# Minibinder substitutions against a DUF4442 domain-containing protein

The target is a DUF4442 domain-containing protein from Bacteroidota. Its site is a largely helical surface near the N-terminus, where aromatic and aliphatic side chains lie among lysines and arginines.

Target sequence: MNKLRIYYQKARGSTFYRWLFNQVLWRTVPFNHPHKLRVSGFEEDALTIEAPYKRANLNHVKGIHACLLATLCEYAVGLSLMLQIDPRQYRLLLKSIHMTYHYQVRSTVKIRWGITAGAIEEIKQALNNSDAILKTFTAEVYDVAGNHICTGEIEWQLKAWNKVTTSAP

Starting minibinder, 67 residues: GEATIEEAKKAFAEAYEGYKKGTMEEAIDKVIEKLKDKLPDEDGKDMVRLFFRLLLEDPELAEKPFD

Modelled complex:
């Protein structure tokens, strides 16, 4: 069991550990710290991340910046995968992000995203038969009123570390 | 809850001031002792150790880590 998942399970049961989990994440992924992307939901098979309406997150017309929304999608998918797949056993490489923006938003936004243990097991089984797989995940961001703000197609390469060459770019 | 978070912030701030005068291990041990009633197992203590090490990687943030 990876350490990140152990910490996540503690955060599910305690406001103190929930606070500490986000403090750790902000220092582990320092790009997210100024934007205060916060894990606010801790379900068994899904998490929720919020991006607040604050100056650091805004574009020139005071809407949430398009790249902040892309970051939110990538973060939700990536963190969810890391909770289910030990990064010391599997390489997780972000290959592409394709965003479609439906509405401009001037409020806090949220994404709830998850992947089942069964879907993860299918990925691991596929890696028994292939050196690597390439998988695209769909992520959707909503505002506080429930409007669908944008959609991200987040493409990841997954590979077992015992099949990764050290010279590959 | 809220009282526990404020207690932890104070413990981390005091430990950081002590770290400037001592070792990381001594500072970490002080945080864990101050919060031991909230850290009943080794996994919780590990999480505190991790956070403190990460905090020290950026000294400017370590001075005011919770602003």
């Amino acid at each position: 069991m990876n350490k990140l998942r152990i910490y996540y399970q503690k955060a599910r049961g305690s406001t103190f550990y929930r606070w500490l989990f986000n403090q750790v994440l902000w220092r582990t992924v320092p790009f997210n710290h100024p934007h205060k992307l916060r894990v606010s939901g801790f379900e068994e098979d899904a998490l929720t991340i919020e991006a607040p309406y604050k100056r650091a997150n805004l574009n020139h017309v005071k809407g949430i910046h398009a790249c902040l929304l892309a970051t939110l999608c990538e973060y939700a998918v990536g963190l969810s995968l890391m909770l289910q797949i030990d990064p010391r056993q599997y390489r997780l490489l972000l290959k592409s992000i394709h965003m479609t923006y439906h509405y401009q938003v001037r409020s806090t936004v949220k994404i709830r995203w998850g992947i089942t243990a069964g879907a993860i097991e299918e990925i691991k089984q596929a890696l028994n038969n292939s050196d690597a797989i390439l998988k695209t995940f769909t992520a959707e961001v909503y505002d506080v009123a429930g409007n669908h703000i944008c959609t991200g197609e987040i493409e990841w390469q997954l590979k077992a570390w015992n099949k990764v060459t050290t010279s590959a770019p | 809850g809220e009282a526990t978070i404020e207690e932890a912030k104070k413990a981390f701030a005091e430990a950081y001031e002590g770290y400037k005068k001592g070792t990381m291990e001594e500072a970490i041990d002080k945080v864990i002792e101050k919060l031991k009633d909230k850290l009943p197992d080794e996994d919780g203590k590990d999480m505190v150790r991790l956070f403190f090490r990460l905090l020290l990687e950026d000294p400017e943030l370590a001075e005011k880590p919770f602003d």

All structures and binding effects here are computed, not measured. Each mutant is built on the incumbent, the best binder so far, and compared with it.

## 1. M47F+K64Y

Binder Met47, in helix 3, lies against target Tyr7, Tyr17, Leu20 and Phe21, while the binder's loop residue Lys64 has no steady partner. With M47F+K64Y, predicted affinity increases, and this mutant becomes the incumbent.

Phe47 keeps those neighbours and adds target Val24. Tyr64 rests against target Arg27, Pro30 and His33 and makes a backbone hydrogen bond to Arg27. Both rings plausibly bury more surface, but their contributions cannot be separated.

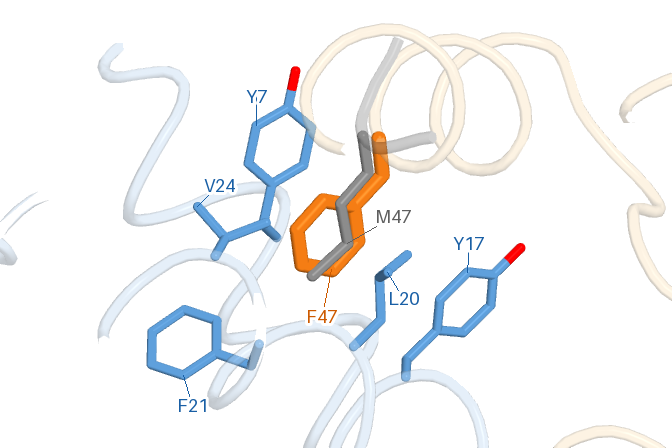
M47F beside target Tyr7, Tyr17, Leu20, Phe21 and Val24, with the old side chain gray, the new one orange and target residues blue. These views use one predicted model apiece and draw its polar contacts as dashes; the text goes by what most predictions agree on, which may be fewer bonds.

## 2. L39E+L61V

Binder Leu39, in a loop, touches target Tyr17, and binder Leu61, in helix 4, meets target Arg27. L39E+L61V is predicted to be neutral for binding, and the incumbent stays.

Glu39 loses the tyrosine, while Val61 retains both packing and a backbone hydrogen bond with the arginine. The tyrosine contact appears dispensable in this combination.

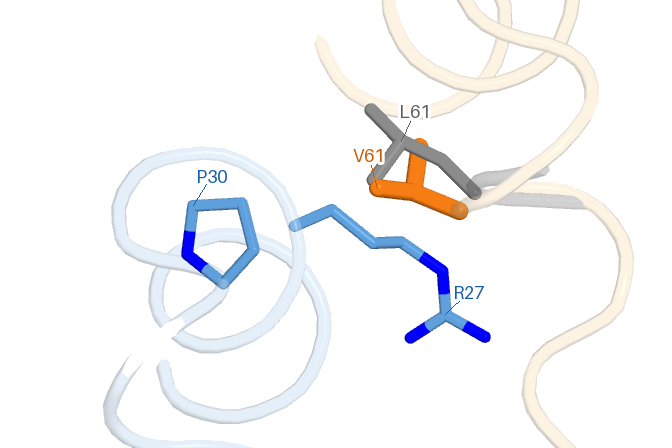
L61V beside target Arg27 and Pro30.

## 3. A8R

Binder Ala8, in helix 1, sits against target Phe16. Compared with the incumbent, A8R is predicted to reduce affinity and is dropped.

Arg8 still touches that ring, but binder Tyr64 loses its hydrogen bond to target Arg27 and its contact with His33. A long, charged side chain here may shift the whole binder.

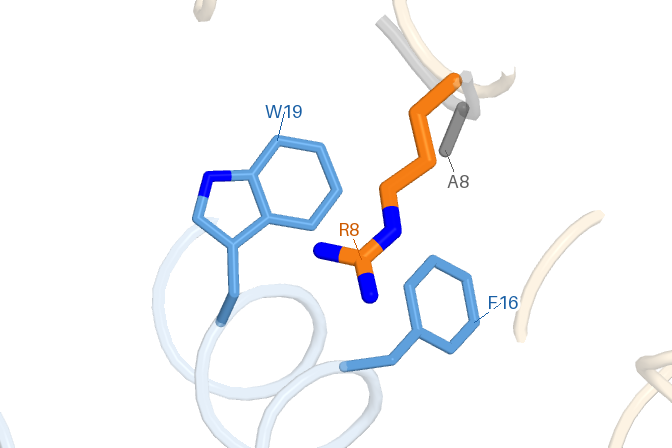
A8R beside target Phe16 and Trp19.

## 4. F47K

Consider F47K, which replaces the binder ring lying among target Tyr7, Tyr17, Leu20, Phe21 and Val24. Predicted affinity falls far below that of the incumbent, which stays.

The mutant cannot be placed reliably on the target, so its contacts are unknown. Burying a charge in this hydrophobic patch is the likely cost.

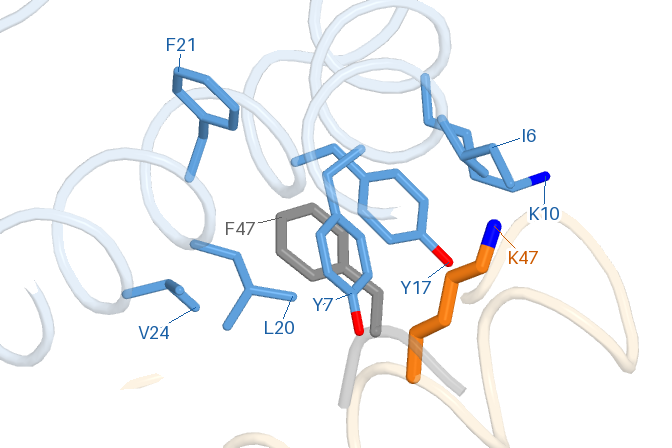
F47K among target Tyr7, Tyr17, Leu20, Phe21 and Val24.

## 5. A3V

Ala3, in the binder's N-terminal loop, makes no lasting target contact. With A3V, predicted affinity increases greatly, giving a new incumbent.

Val3 reaches target Phe16, and binder Glu2 gains a hydrogen bond to the backbone of target Thr15. The branched hydrophobic side chain probably anchors this end of the binder on the aromatic ring.

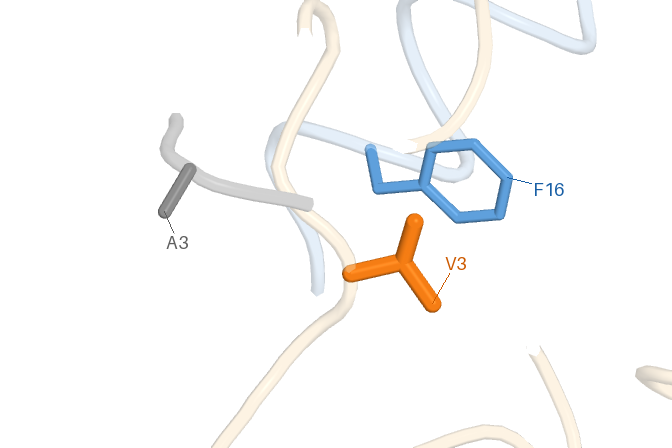
A3V beside target Phe16, with the old binder laid onto the new pose.

## 6. L39R

Binder Leu39 leans on target Tyr17. L39R is predicted to be strongly unfavorable for binding and is discarded.

Arg39 finds no steady partner, and binder Glu2 loses hydrogen bonds to target Ser14 and the Phe16 backbone. Glutamate at 39 also gives up the tyrosine, without a net penalty in mutant 2, so the trouble may be positive charge near target Lys10.

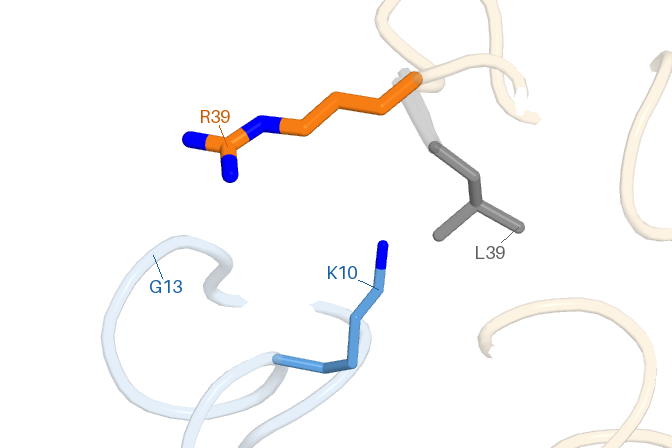
L39R near target Lys10 and Gly13, with the old binder laid onto the new pose.

## 7. G44A

Binder Gly44, in helix 3, only grazes target Lys10 and Tyr17. G44A is predicted to preserve affinity, leaving the incumbent in place.

The added methyl group fits against both residues, while binder Glu2 loses its bond to the target Thr15 backbone. These small changes may cancel.

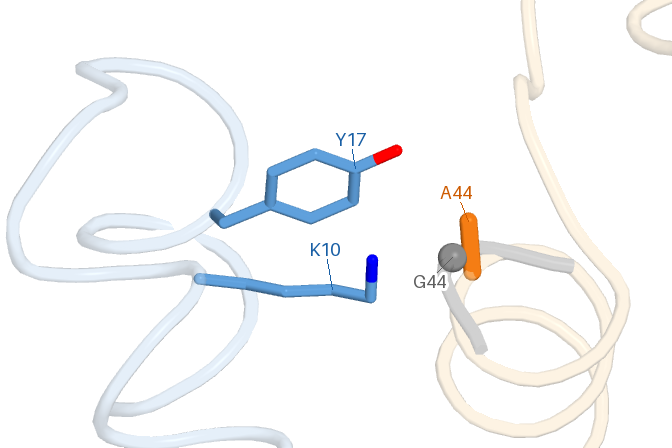
G44A beside target Lys10 and Tyr17.

## 8. A8K+D41T

Consider A8K+D41T, where binder Ala8 touches target Phe16 and the binder's loop residue Asp41 forms a salt bridge with target Lys10. Predicted affinity is sharply lowered, and neither substitution is kept.

Lys8 contacts target Phe16 and Trp19, while binder Ile5 and Lys9 lose that tryptophan. Thr41 offers a hydrogen bond in place of the salt bridge. Crowding at position 8 would agree with A8R, but either substitution could contribute.

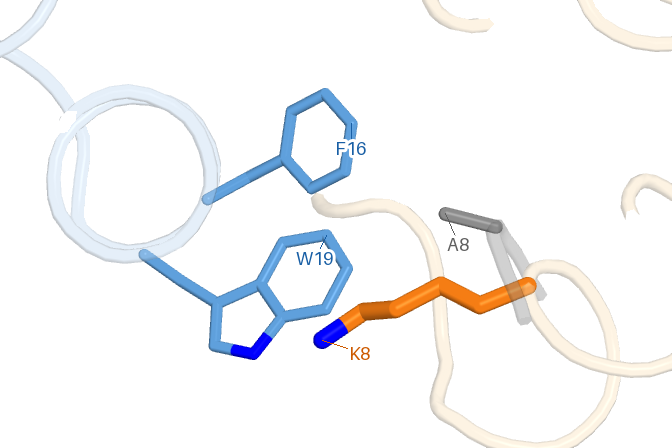
A8K beside target Phe16 and Trp19.

## 9. V3A+L39M

Binder Val3 and Leu39 rest on target Phe16 and Tyr17, respectively. With V3A+L39M, predicted affinity decreases greatly, so the incumbent stands.

Ala3 loses the phenylalanine, Met39 only brushes the tyrosine, and binder Glu2 loses hydrogen bonds to target Ser14 and Thr15. Undoing A3V could account for the drop, leaving methionine's share unknown.

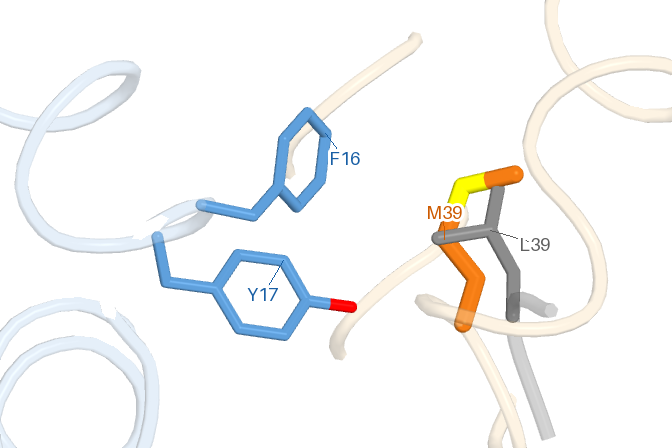
L39M beside target Phe16 and Tyr17.

## 10. D43I+F51Y

In binder helix 3, Asp43 touches target Ile6, and Phe51 covers target Leu20, Gln23, Val24 and Arg27. D43I+F51Y is computed to be neutral for binding and is not adopted.

Tyr51 keeps the same neighbours, and Ile43 adds target Tyr7 and Lys10. Loss of the salt bridge between binder Asp46 and target Lys3 may offset the extra packing.

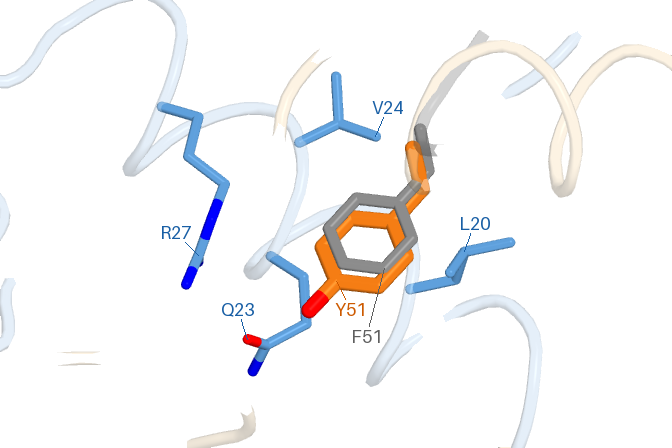
F51Y beside target Leu20, Gln23, Val24 and Arg27.

## 11. L39F

Binder Leu39 contacts target Tyr17. L39F is predicted to reduce affinity relative to the incumbent, so leucine stays.

Phe39 hardly reaches the tyrosine, and other contacts are unchanged. The rigid ring may fit this loop poorly, though the contacts alone do not explain the loss.

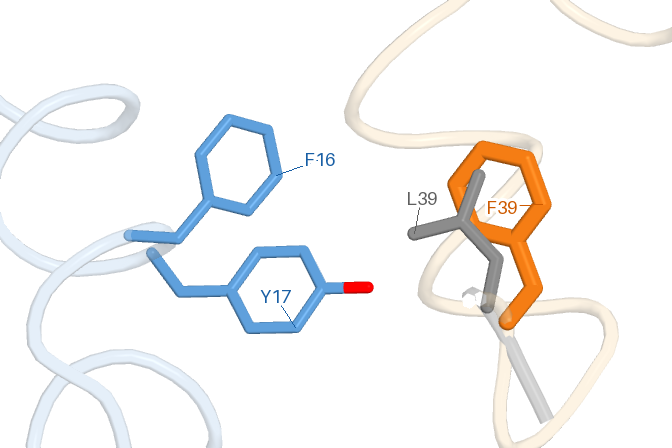
L39F beside target Phe16 and Tyr17.

## 12. F47A

Consider F47A, which removes the binder ring from target Tyr7, Tyr17, Leu20 and Phe21. Modelled affinity is lowered, and the incumbent remains.

Ala47 reaches only target Tyr7, probably leaving the patch underfilled. The milder penalty than with lysine suggests that a gap costs less here than a buried charge.

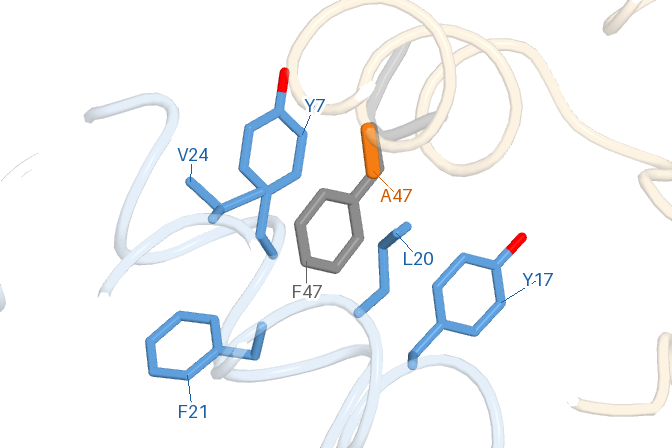
F47A among target Tyr7, Tyr17, Leu20, Phe21 and Val24.

## 13. L39R+D46M

Binder Leu39 touches target Tyr17, and binder Asp46, in helix 3, forms a salt bridge with target Lys3. With L39R+D46M, predicted affinity decreases steeply, and the pair is dropped.

Arg39 again lacks a partner. Met46 trades the salt bridge for packing against target Lys3, Ile6 and Tyr7. L39R alone carries a large penalty, so the effect of D46M is unresolved.

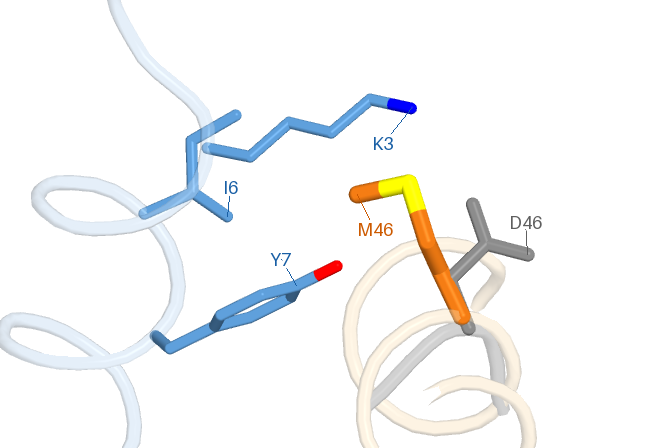
D46M beside target Lys3, Ile6 and Tyr7.

## 14. F51E

Binder Phe51 spans target Leu20, Gln23, Val24 and Arg27. F51E is predicted to be neutral for binding, and the incumbent is retained.

Glu51 still touches target Leu20 and Gln23, hydrogen-bonds to the Val24 backbone and forms a salt bridge with Arg27. On this partly polar surface, such bonds seem able to compensate for the ring.

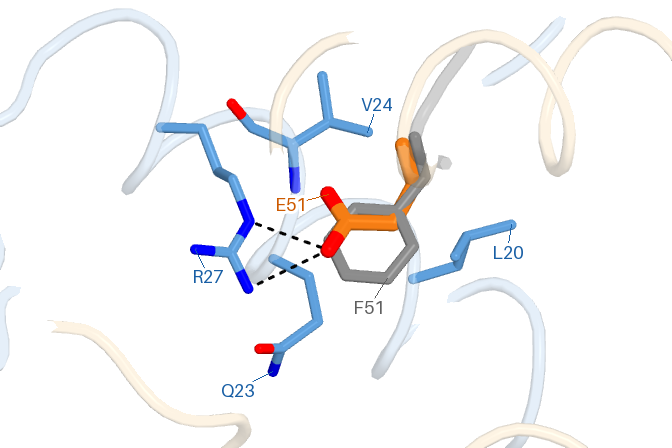
F51E beside target Leu20, Gln23, Val24 and Arg27.

## 15. F51P+L55M

Binder Phe51 covers target Leu20, Gln23, Val24 and Arg27, sharing the arginine with binder Leu55. F51P+L55M is predicted to reduce affinity and is not kept.

Pro51 retains only target Leu20 and Val24, Met55 scarcely meets the arginine, and binder Leu54 loses target Val24 and Thr28. Proline probably distorts helix 3, although its effect is not isolated.

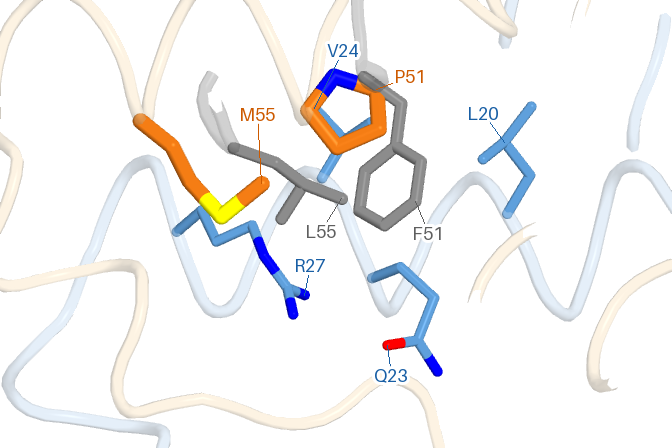
F51P+L55M beside target Leu20, Gln23, Val24 and Arg27.

## 16. I5W+D67Y

Consider I5W+D67Y. Binder Ile5, in helix 1, touches target Trp19, while the binder's terminal Asp67 lies on target Trp26 and forms a salt bridge with target Lys36. Predicted affinity is greatly lowered, and the incumbent holds.

Trp5 still meets target Trp19, but binder Lys9 no longer does, and Tyr67 has no steady contact. Crowding at position 5, the lost salt bridge or both may be responsible.

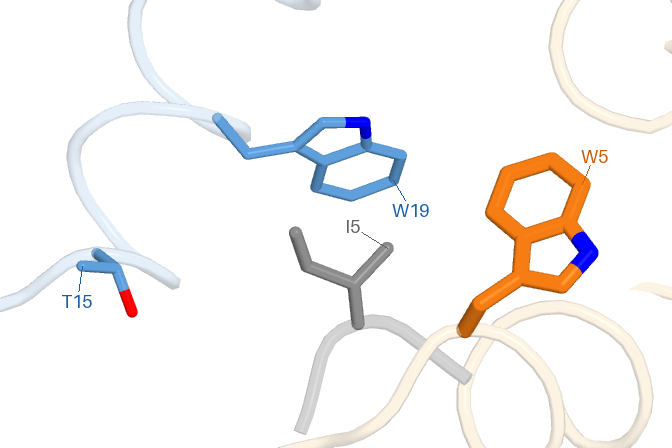
I5W beside target Thr15 and Trp19.

## 17. A13K

Binder Ala13, in helix 1, has no steady target contact. With A13K, predicted affinity increases, and this mutant becomes the incumbent.

Lys13 has no steady partner either, so the contacts do not explain the gain.

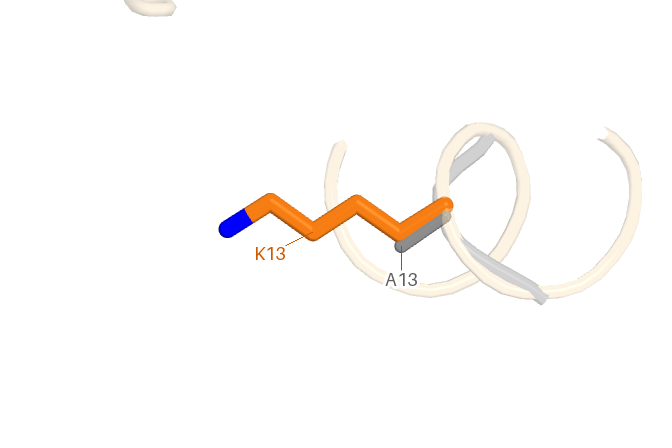
A13K, with no target residue close enough to be drawn.

## The final design

The best design carries A3V+A13K+M47F+K64Y. It is predicted to bind far better than the starting design, with a confidently modelled interface.

Final sequence: GEVTIEEAKKAFKEAYEGYKKGTMEEAIDKVIEKLKDKLPDEDGKDFVRLFFRLLLEDPELAEYPFD

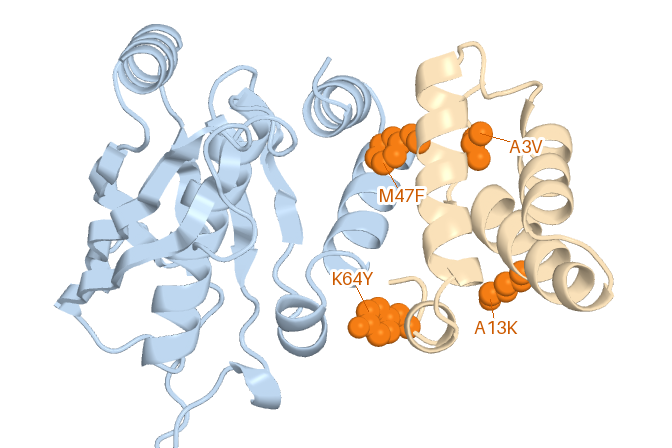
The final complex, with the target pale blue, the binder pale orange and side chains that differ from the start as orange spheres.

## What the target wants

The predictions favor hydrophobic cover for the target's aromatic surface: valine at binder position 3 against target Phe16, and phenylalanine at 47 among target Tyr7, Tyr17, Leu20 and Phe21. Binder Tyr64, against target Arg27 and His33, may help, though it is never tested alone. Binder Lys13 is favored without any steady contact.

Elsewhere on the binder, the predictions support a small residue at 8 and leucine at 39, where glutamate is tolerated alongside L61V. Position 51 accepts an aromatic ring or a glutamate that pairs with target Arg27. Paired substitutions tentatively support keeping aspartates at 41 and 67, opposite target Lys10 and Lys36.

The predictions disfavor long, positive side chains at binder positions 8, 39 and 47, alanine at 3 or 47, phenylalanine at 39, and probably proline at 51.